# Minibinder design against a RelE/ParE family toxin

The target is a type II toxin-antitoxin system RelE/ParE family toxin from Sphingobacteriaceae.

Target sequence: MAKRRLVISRSAYLDIDRIVEFNNTRNQSDTYSKKIIKGLFSYFNVLIVNPNIGIKTNDPKVLLLVWDLFYILYEVSNNLIIILSIYHQKENLKR

Starting binder: SLEEILEDVMEELLEEVKEGKIDPEDLKNFIFGFASYYGAIDFDELADEYDDDLAAALREYAKRSKDPPPAFIQLLIKKAEELQ

Modelled complex:
């Protein structure tokens, strides 16, 4: 049985790096960043099992998963789940 | 850095796998997802399994993923393979 493969795009990796650095600097601690990464572990594995739980976008291949204040854009293509972008609403709204 | 955070979290998840709390396949999927960025997955070989627009997309990812993987990603992949 073919299993779906998870692919973290370069853009999504850089988004995670930005989120981690923002929280580590703001909190003077990596505790929340580790919690974020563990959450990604959980939700990426949910997408592997049930890739269509996200909200449909105008692009039929692109879905939006909302987790707490995180927005995750991803693509479903045959046996691939491709993570395209990740945003944390509060970090993106900082002035 | 994200690298340090990933290493720490993956070590914690590996311990939970050893304790039977997490399916080893779930951790393997997560590690391999990040390995694609570091070029540890041969996207050209994977693209040969497909003969449509997906194969073209995979080859484009392969061009972007040719950076050498960090040593910790290779070690984690090796550990994930040992969990089988």
């Amino acid at each position: 049985m073919a299993k779906r493969r998870l692919v973290i795009s370069r853009s999504a990796y850089l988004d995670i790096d930005r989120i981690v650095e923002f929280n580590n600097t703001r909190n003077q601690s990596d505790t929340y960043s580790k919690k974020i990464i563990k959450g990604l572990f959980s939700y990426f594995n949910v997408l592997i099992v049930n890739p269509n739980i996200g909200i449909k976008t105008n692009d039929p291949k692109v879905l939006l998963l909302v987790w707490d204040l995180f927005y995750i854009l991803y693509e479903v293509s045959n046996n691939l789940i491709i993570i395209l972008s990740i945003y944390h609403q509060k970090e993106n709204l900082k002035r | 850095s994200l690298e340090e955070i990933l290493e720490d979290v993956m070590e914690e998840l590996l311990e939970e796998v050893k304790e039977g709390k997490i399916d080893p396949e779930d951790l393997k999927n997560f590690i391999f997802g990040f390995a694609s960025y570091y070029g540890a997955i041969d996207f050209d070989e994977l693209a040969d399994e497909y003969d449509d627009d997906l194969a073209a997309a995979l080859r484009e990812y392969a061009k972007r993923s040719k950076d050498p993987p960090p040593a910790f990603i290779q070690l984690l992949i090796k550990k994930a393979e040992e969990l089988q």

All structures and binding effects described here are computed predictions, not measurements.

## Along the target's helices

The first variant is Val9→Phe, in the binder's first helix, where the valine rests against target Lys34, Ile37 and Lys38. Predicted binding is essentially unchanged. The ring trades Lys34 for target Phe41, the pose shifts, and binder Glu12 loses its salt bridge to Lys38. The new packing may simply offset what is displaced.

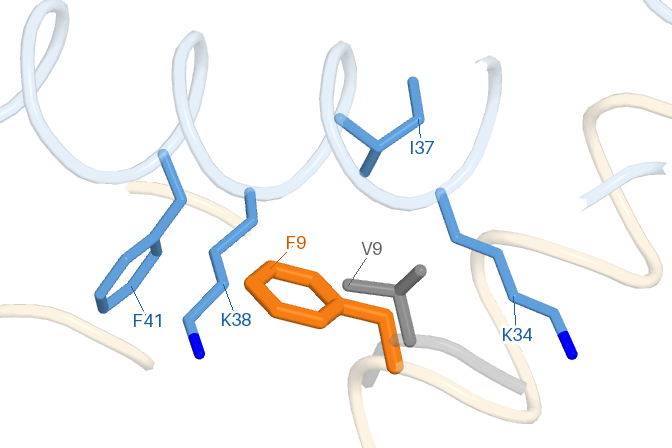
Val9→Phe beside target Lys34, Ile37, Lys38 and Phe41, with the old side chain gray, the new one orange and target residues blue. These views use one predicted model apiece and draw its polar contacts as dashes; the discussion ignores those that don't recur across predictions.

Val9→Leu replaces the same valine with a longer aliphatic side chain. The result is a predicted loss. Leucine keeps target Ile37 and Lys38 but leaves Lys34, and binder Asp26 loses a hydrogen bond to target Asn45. Unlike phenylalanine, it never reaches Phe41, which may leave it without compensation.

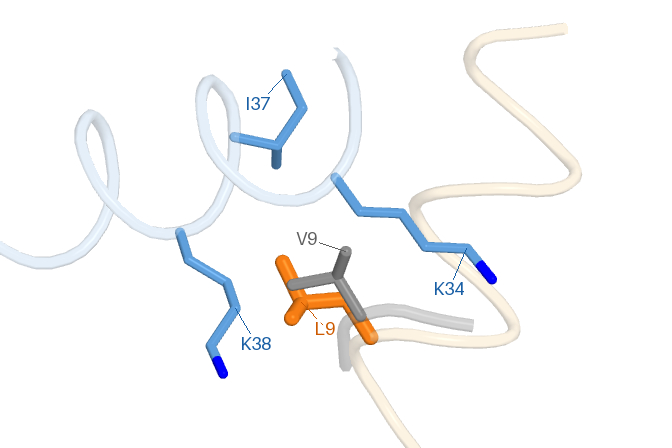
Val9→Leu with target Lys34, Ile37 and Lys38.

Leu2→Tyr alters a binder residue that lies on target Tyr13, Ile16 and Asp17. Predicted binding holds steady. Tyrosine keeps those partners, reaches target Val20 and hydrogen-bonds to the Tyr13 backbone, so the site appears to accept a ring without rewarding it.

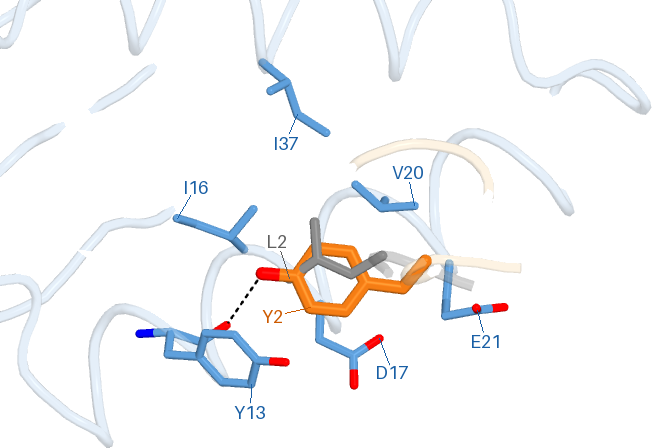
Leu2→Tyr with target Tyr13, Ile16, Asp17, Val20, Glu21 and Ile37.

Asp26→Phe/Phe30→Gln changes the binder's second helix. Asp26 touches target Phe41 and hydrogen-bonds with Asn45, while Phe30 sits among target Ile37, Leu40, Phe41 and Phe44. The pair brings a predicted loss. In a shifted pose, Phe26 covers target Phe41, Phe44, Asn45 and Ile48, but Gln30 only grazes Leu6 and Ile8. Removing the ring from a hydrophobic patch is a plausible cause, though the lost Asp26 hydrogen bond could matter too.

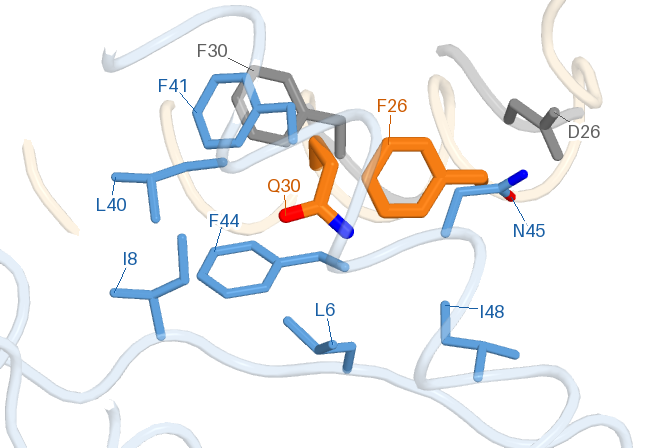
Asp26→Phe/Phe30→Gln with target Leu6, Ile8, Leu40, Phe41, Phe44, Asn45 and Ile48.

## Around the target's N-terminal strand

Ala47→His falls in the binder's third helix, where the alanine has no consistent target contact. It yields a predicted gain and becomes the parent sequence. Histidine only brushes target Arg5, while binder Phe32 now packs against that arginine and binder Tyr38 leaves target Tyr13. The effect may be indirect, since these contacts do not clearly explain it.

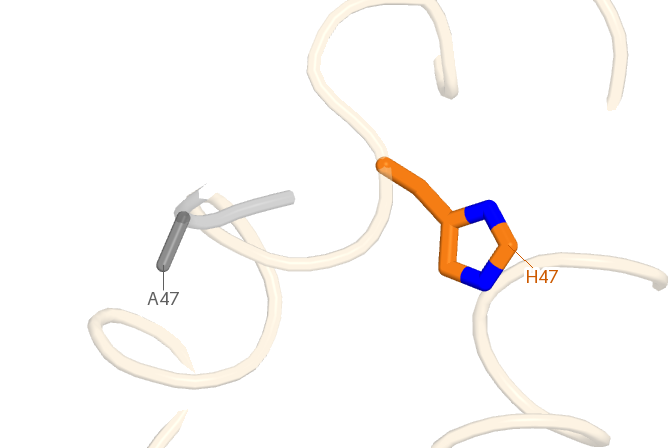
Ala47→His, with the old binder overlaid on the new pose and no target residue near enough to draw.

Gly33→Ala adds a methyl group where the binder's backbone hydrogen-bonds to that of target Ile8. No appreciable change is predicted. The bond survives and the methyl meets target Leu6 and Ile8, suggesting room for a small side chain but little need for one.

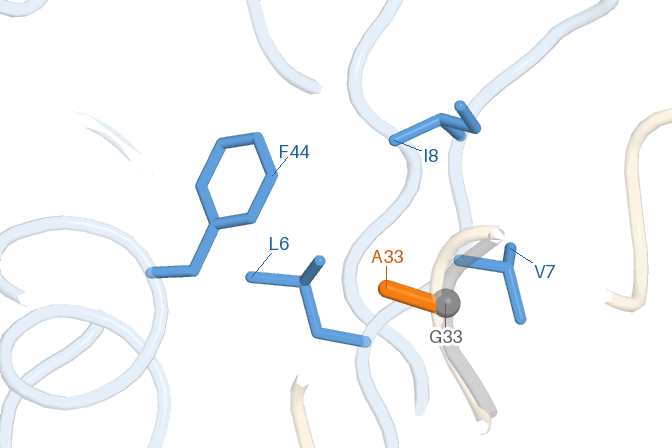
Gly33→Ala with target Leu6, Val7, Ile8 and Phe44.

Next comes Asp44→Ile, at a third-helix residue that forms a salt bridge with target Arg5. The variant is predicted to bind about as well as its parent. Isoleucine packs against target Leu80 instead, apparently an even exchange of charge pairing for hydrophobic contact.

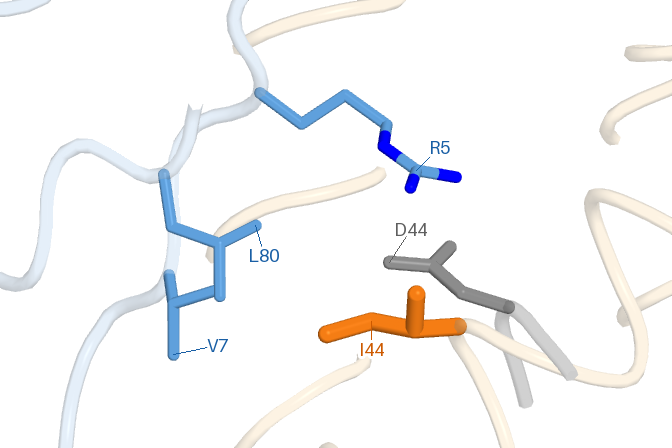
Asp44→Ile with target Arg5, Val7 and Leu80.

Asp44→Gln swaps the same Arg5 partner for a neutral polar residue. Again, predicted binding stays level. Glutamine lies against target Arg5 and Leu80, and together the two substitutions suggest that this salt bridge is dispensable. Neither is carried forward at this point.

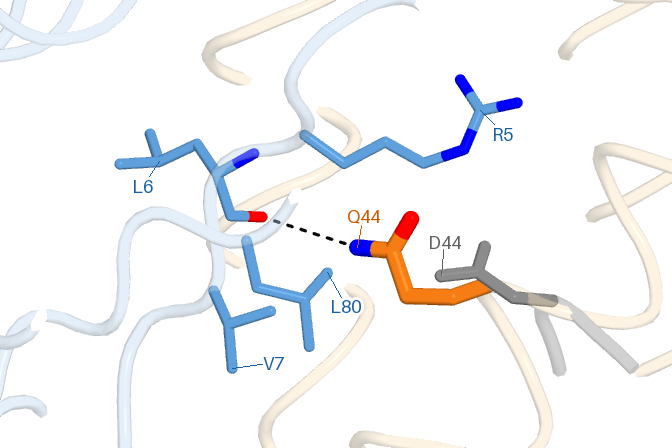
Asp44→Gln with target Arg5, Leu6, Val7 and Leu80.

## The binder's first helix and the target's lysines

In Ile5→Tyr/Glu12→Arg, the original isoleucine packs against target Asp30 and Lys34, and the glutamate pairs with target Lys38. A large predicted loss follows. The pose changes, with Tyr5 now at target Ile53 and Gly54 and Arg12 skimming Asn50 and Ile53. Repulsion between Arg12 and Lys38, extra bulk at position 5, or both could have dislodged the helix.

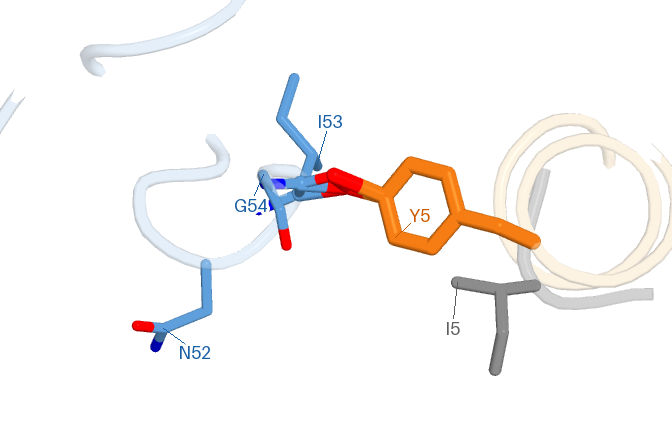
Ile5→Tyr with target Asn52, Ile53 and Gly54, the old binder overlaid on the new pose.

## Near target Arg10 and Tyr13

Tyr37→Ser/Asp44→Ile combines mutations in the binder's second and third helices. Tyr37 packs on target Arg10 and Tyr13 and hydrogen-bonds to Arg10, while Asp44 pairs with target Arg5. This variant gives a large predicted gain, and both mutations enter the parent sequence.

Ser37 keeps the Arg10 bond and the Tyr13 contact and adds target Ile8, while Ile44 meets target Leu80. Binder Tyr38 now packs on Arg10, Ala40 reaches target Val7, and Leu2 gains a backbone hydrogen bond with target Asp17. The smaller serine may let the binder settle closer. Because Asp44→Ile alone was neutral in the same parent, the serine appears necessary for the gain, though it may depend on the isoleucine.

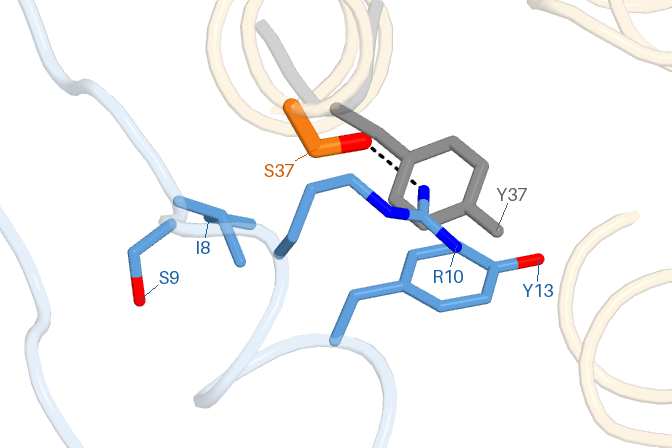
Tyr37→Ser with target Ile8, Ser9, Arg10 and Tyr13.

Ile5→Val/Lys78→Arg shortens a binder side chain touching target Asp30, Ser33, Lys34 and Ile37, and changes a fifth-helix lysine with no stable target contact. The prediction hardly moves. Valine keeps Ser33 and Lys34 and picks up target Val20, while Arg78 also stays unengaged. Both changes are conservative, which probably explains the tolerance.

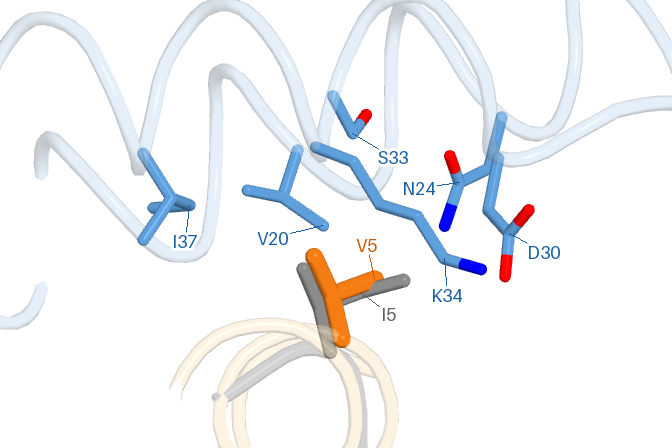
Ile5→Val with target Val20, Asn24, Asp30, Ser33, Lys34 and Ile37.

Phe72→His, also in the binder's fifth helix, replaces a ring that packs against target Tyr13. The predicted loss is large. Histidine scarcely reaches Tyr13, and the hydrogen bonds from binder Ser37 to target Arg10 and binder Leu2 to target Asp17 disappear. A smaller, more polar ring probably supports this region less well, both at the tyrosine and perhaps within the binder.

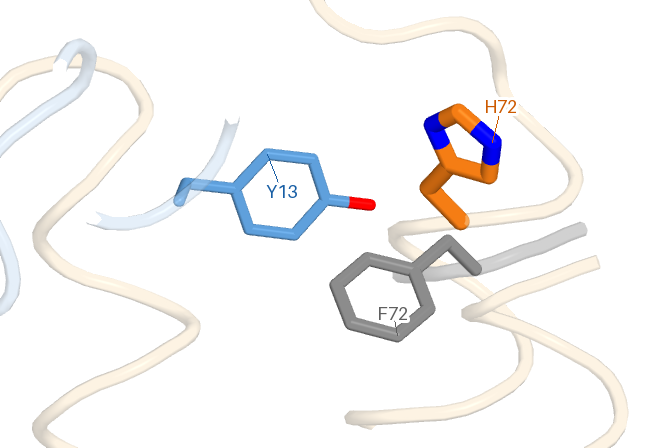
Phe72→His with target Tyr13.

## Polar contacts and the edges of the interface

Asn29→Asp/Asp52→Gly moves a negative charge within the binder. Asn29 hydrogen-bonds to target Lys3 and Asn45 and touches Ile48, while Asp52, in a loop, pairs with target Arg5. There is no clear predicted gain or loss. Asp29 forms a salt bridge with Lys3 and keeps Ile48, Gly52 makes no lasting contact, and binder His47 hydrogen-bonds to Arg5. These polar partners seem able to substitute for one another.

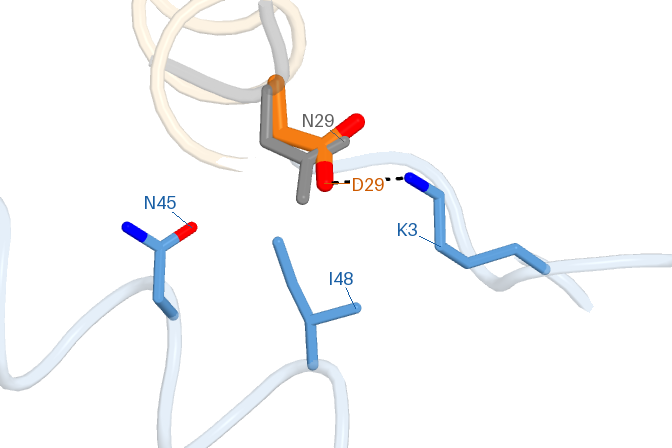
Asn29→Asp with target Lys3, Asn45 and Ile48.

Ile5→Val is now made alone, trimming the side chain that meets target Asp30, Ser33, Lys34 and Ile37. Predicted binding matches the parent's. Valine again contacts target Val20, Ser33 and Lys34, and the bond between binder Leu2 and target Asp17 is again lost, so that bond seems nonessential.

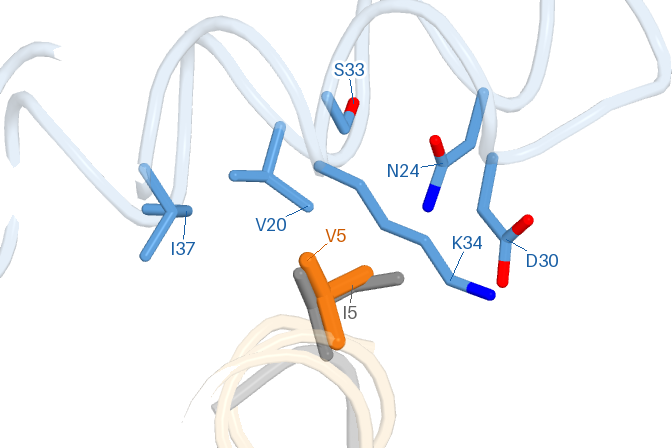
Ile5→Val with target Val20, Asn24, Asp30, Ser33, Lys34 and Ile37.

Asn29→Lys/Tyr38→Asp replaces the binder asparagine bonded to target Lys3 and Asn45, along with the tyrosine lying on target Arg10. Together they produce a large predicted loss. Lys29 retains only target Ile48, and Asp38 finds no steady partner, despite its charge being opposite to that of Arg10. The links from binder Glu25 to Lys3 and Ser37 to Arg10 also go. Repulsion near Lys3 and lost aromatic packing are both plausible causes, and this variant cannot separate them.

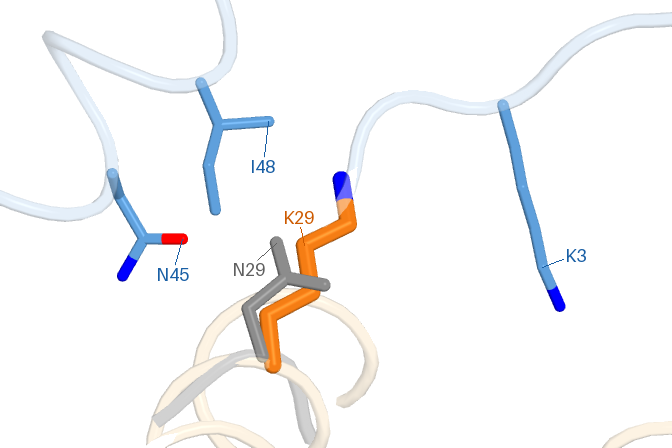
Asn29→Lys with target Lys3, Asn45 and Ile48.

Ile77→Val shortens a fifth-helix binder residue that makes no regular contact with the target. Its predicted effect is negligible. Valine makes none either, as expected for a small change outside the interface.

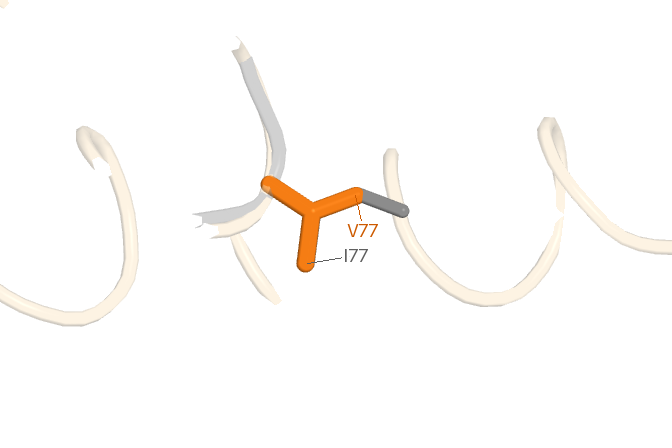
Ile77→Val, with no target residue near enough to draw.

Glu12→Asp shortens the binder's acidic partner for target Lys38. The variant comes out even in predicted binding. Aspartate preserves the salt bridge, suggesting that the flexible lysine accommodates either length.

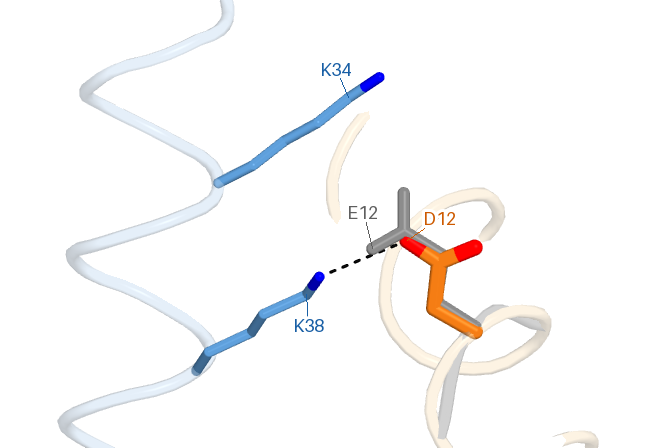
Glu12→Asp with target Lys34 and Lys38.

Leu2→Phe/Glu25→Tyr introduces aromatic rings in place of the leucine on target Tyr13, Ile16 and Asp17 and the glutamate paired with target Lys3. This time there is a predicted loss. Phe2 extends to target Val20 and Ile37, while Tyr25 packs on Lys3 and bonds to the backbone of target Arg4. However, binder Asp26 and Asn29 both lose their hydrogen bonds to target Asn45. Tyrosine was tolerated at position 2 in an earlier parent, so disturbance around position 25 is a reasonable but unconfirmed explanation.

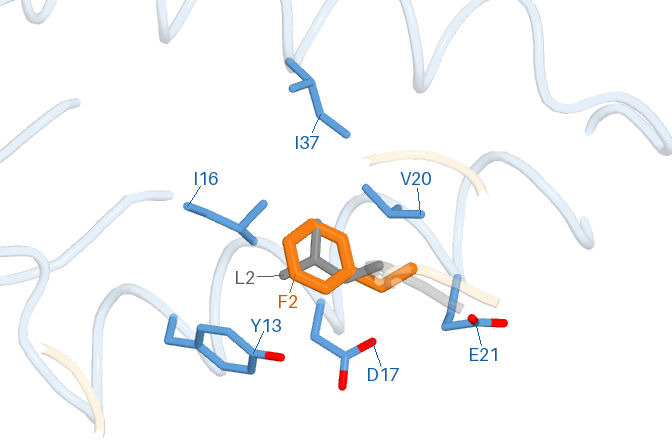
Leu2→Phe with target Tyr13, Ile16, Asp17, Val20, Glu21 and Ile37.

Glu25→Gln removes the charge from the binder residue paired with target Lys3. Predicted binding remains about the same. Glutamine has no consistent contact, but binder Asp52 takes up a salt bridge with Lys3, which may compensate. Losing the Glu25 charge is therefore unlikely, by itself, to explain the preceding result.

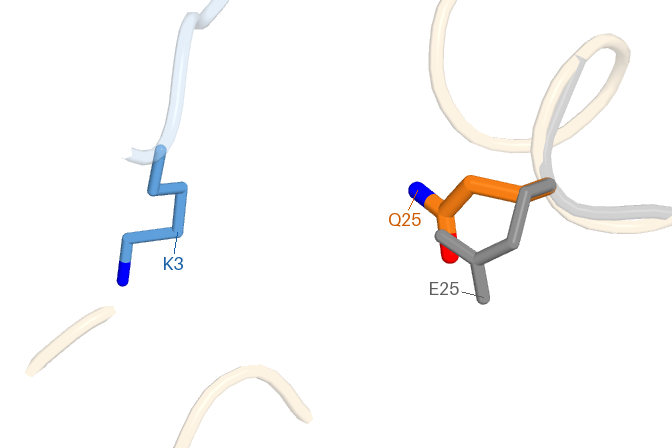
Glu25→Gln with target Lys3.

## The resulting design and what the target favors

The best design carries Tyr37→Ser/Asp44→Ile/Ala47→His. It shows a large predicted gain over the starting binder, and its interface is modelled with confidence.

Final binder: SLEEILEDVMEELLEEVKEGKIDPEDLKNFIFGFASSYGAIDFIELHDEYDDDLAAALREYAKRSKDPPPAFIQLLIKKAEELQ

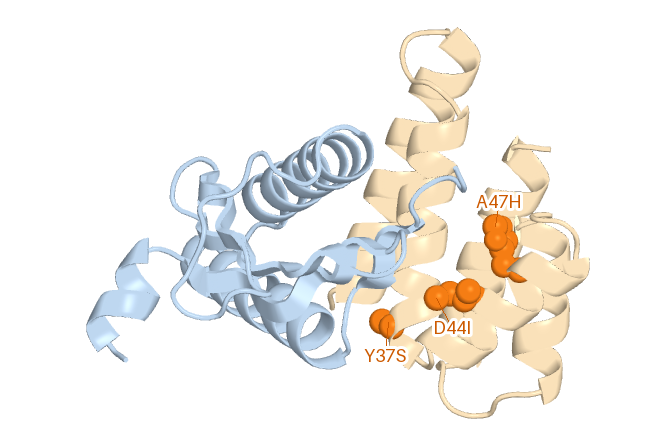
The final complex, with the target pale blue, the binder pale orange and side chains that differ from the start shown as orange spheres.

The predictions favor hydrophobic coverage of the target's helices. Binder Leu2, Phe34 and Phe72 surround target Tyr13, and position 72 strongly prefers phenylalanine to histidine. Binder Ile5, Val9 and Phe30 cover target Ile37, with Phe30 also reaching Phe41 and Phe44. Isoleucine or valine suits position 5, and valine or phenylalanine fares better than leucine at 9.

Near target Ile8 and Arg10, the predictions favor small side chains: glycine or alanine at binder position 33, and serine at 37, accompanied by Ile44 against target Leu80. Histidine is preferred to alanine at 47, for unclear reasons.

Acidic or neutral polar binder residues suit target Lys3 and Arg5, where individual salt bridges appear replaceable, and either acid at position 12 pairs with target Lys38. The combinations to avoid are those that place positive charge near the target's lysines, remove the ring at binder position 30 or 38, or put tyrosine at 5 or 25, although each of these changes was seen only alongside another mutation. Extra bulk that merely adds contacts brings no predicted gain in these variants.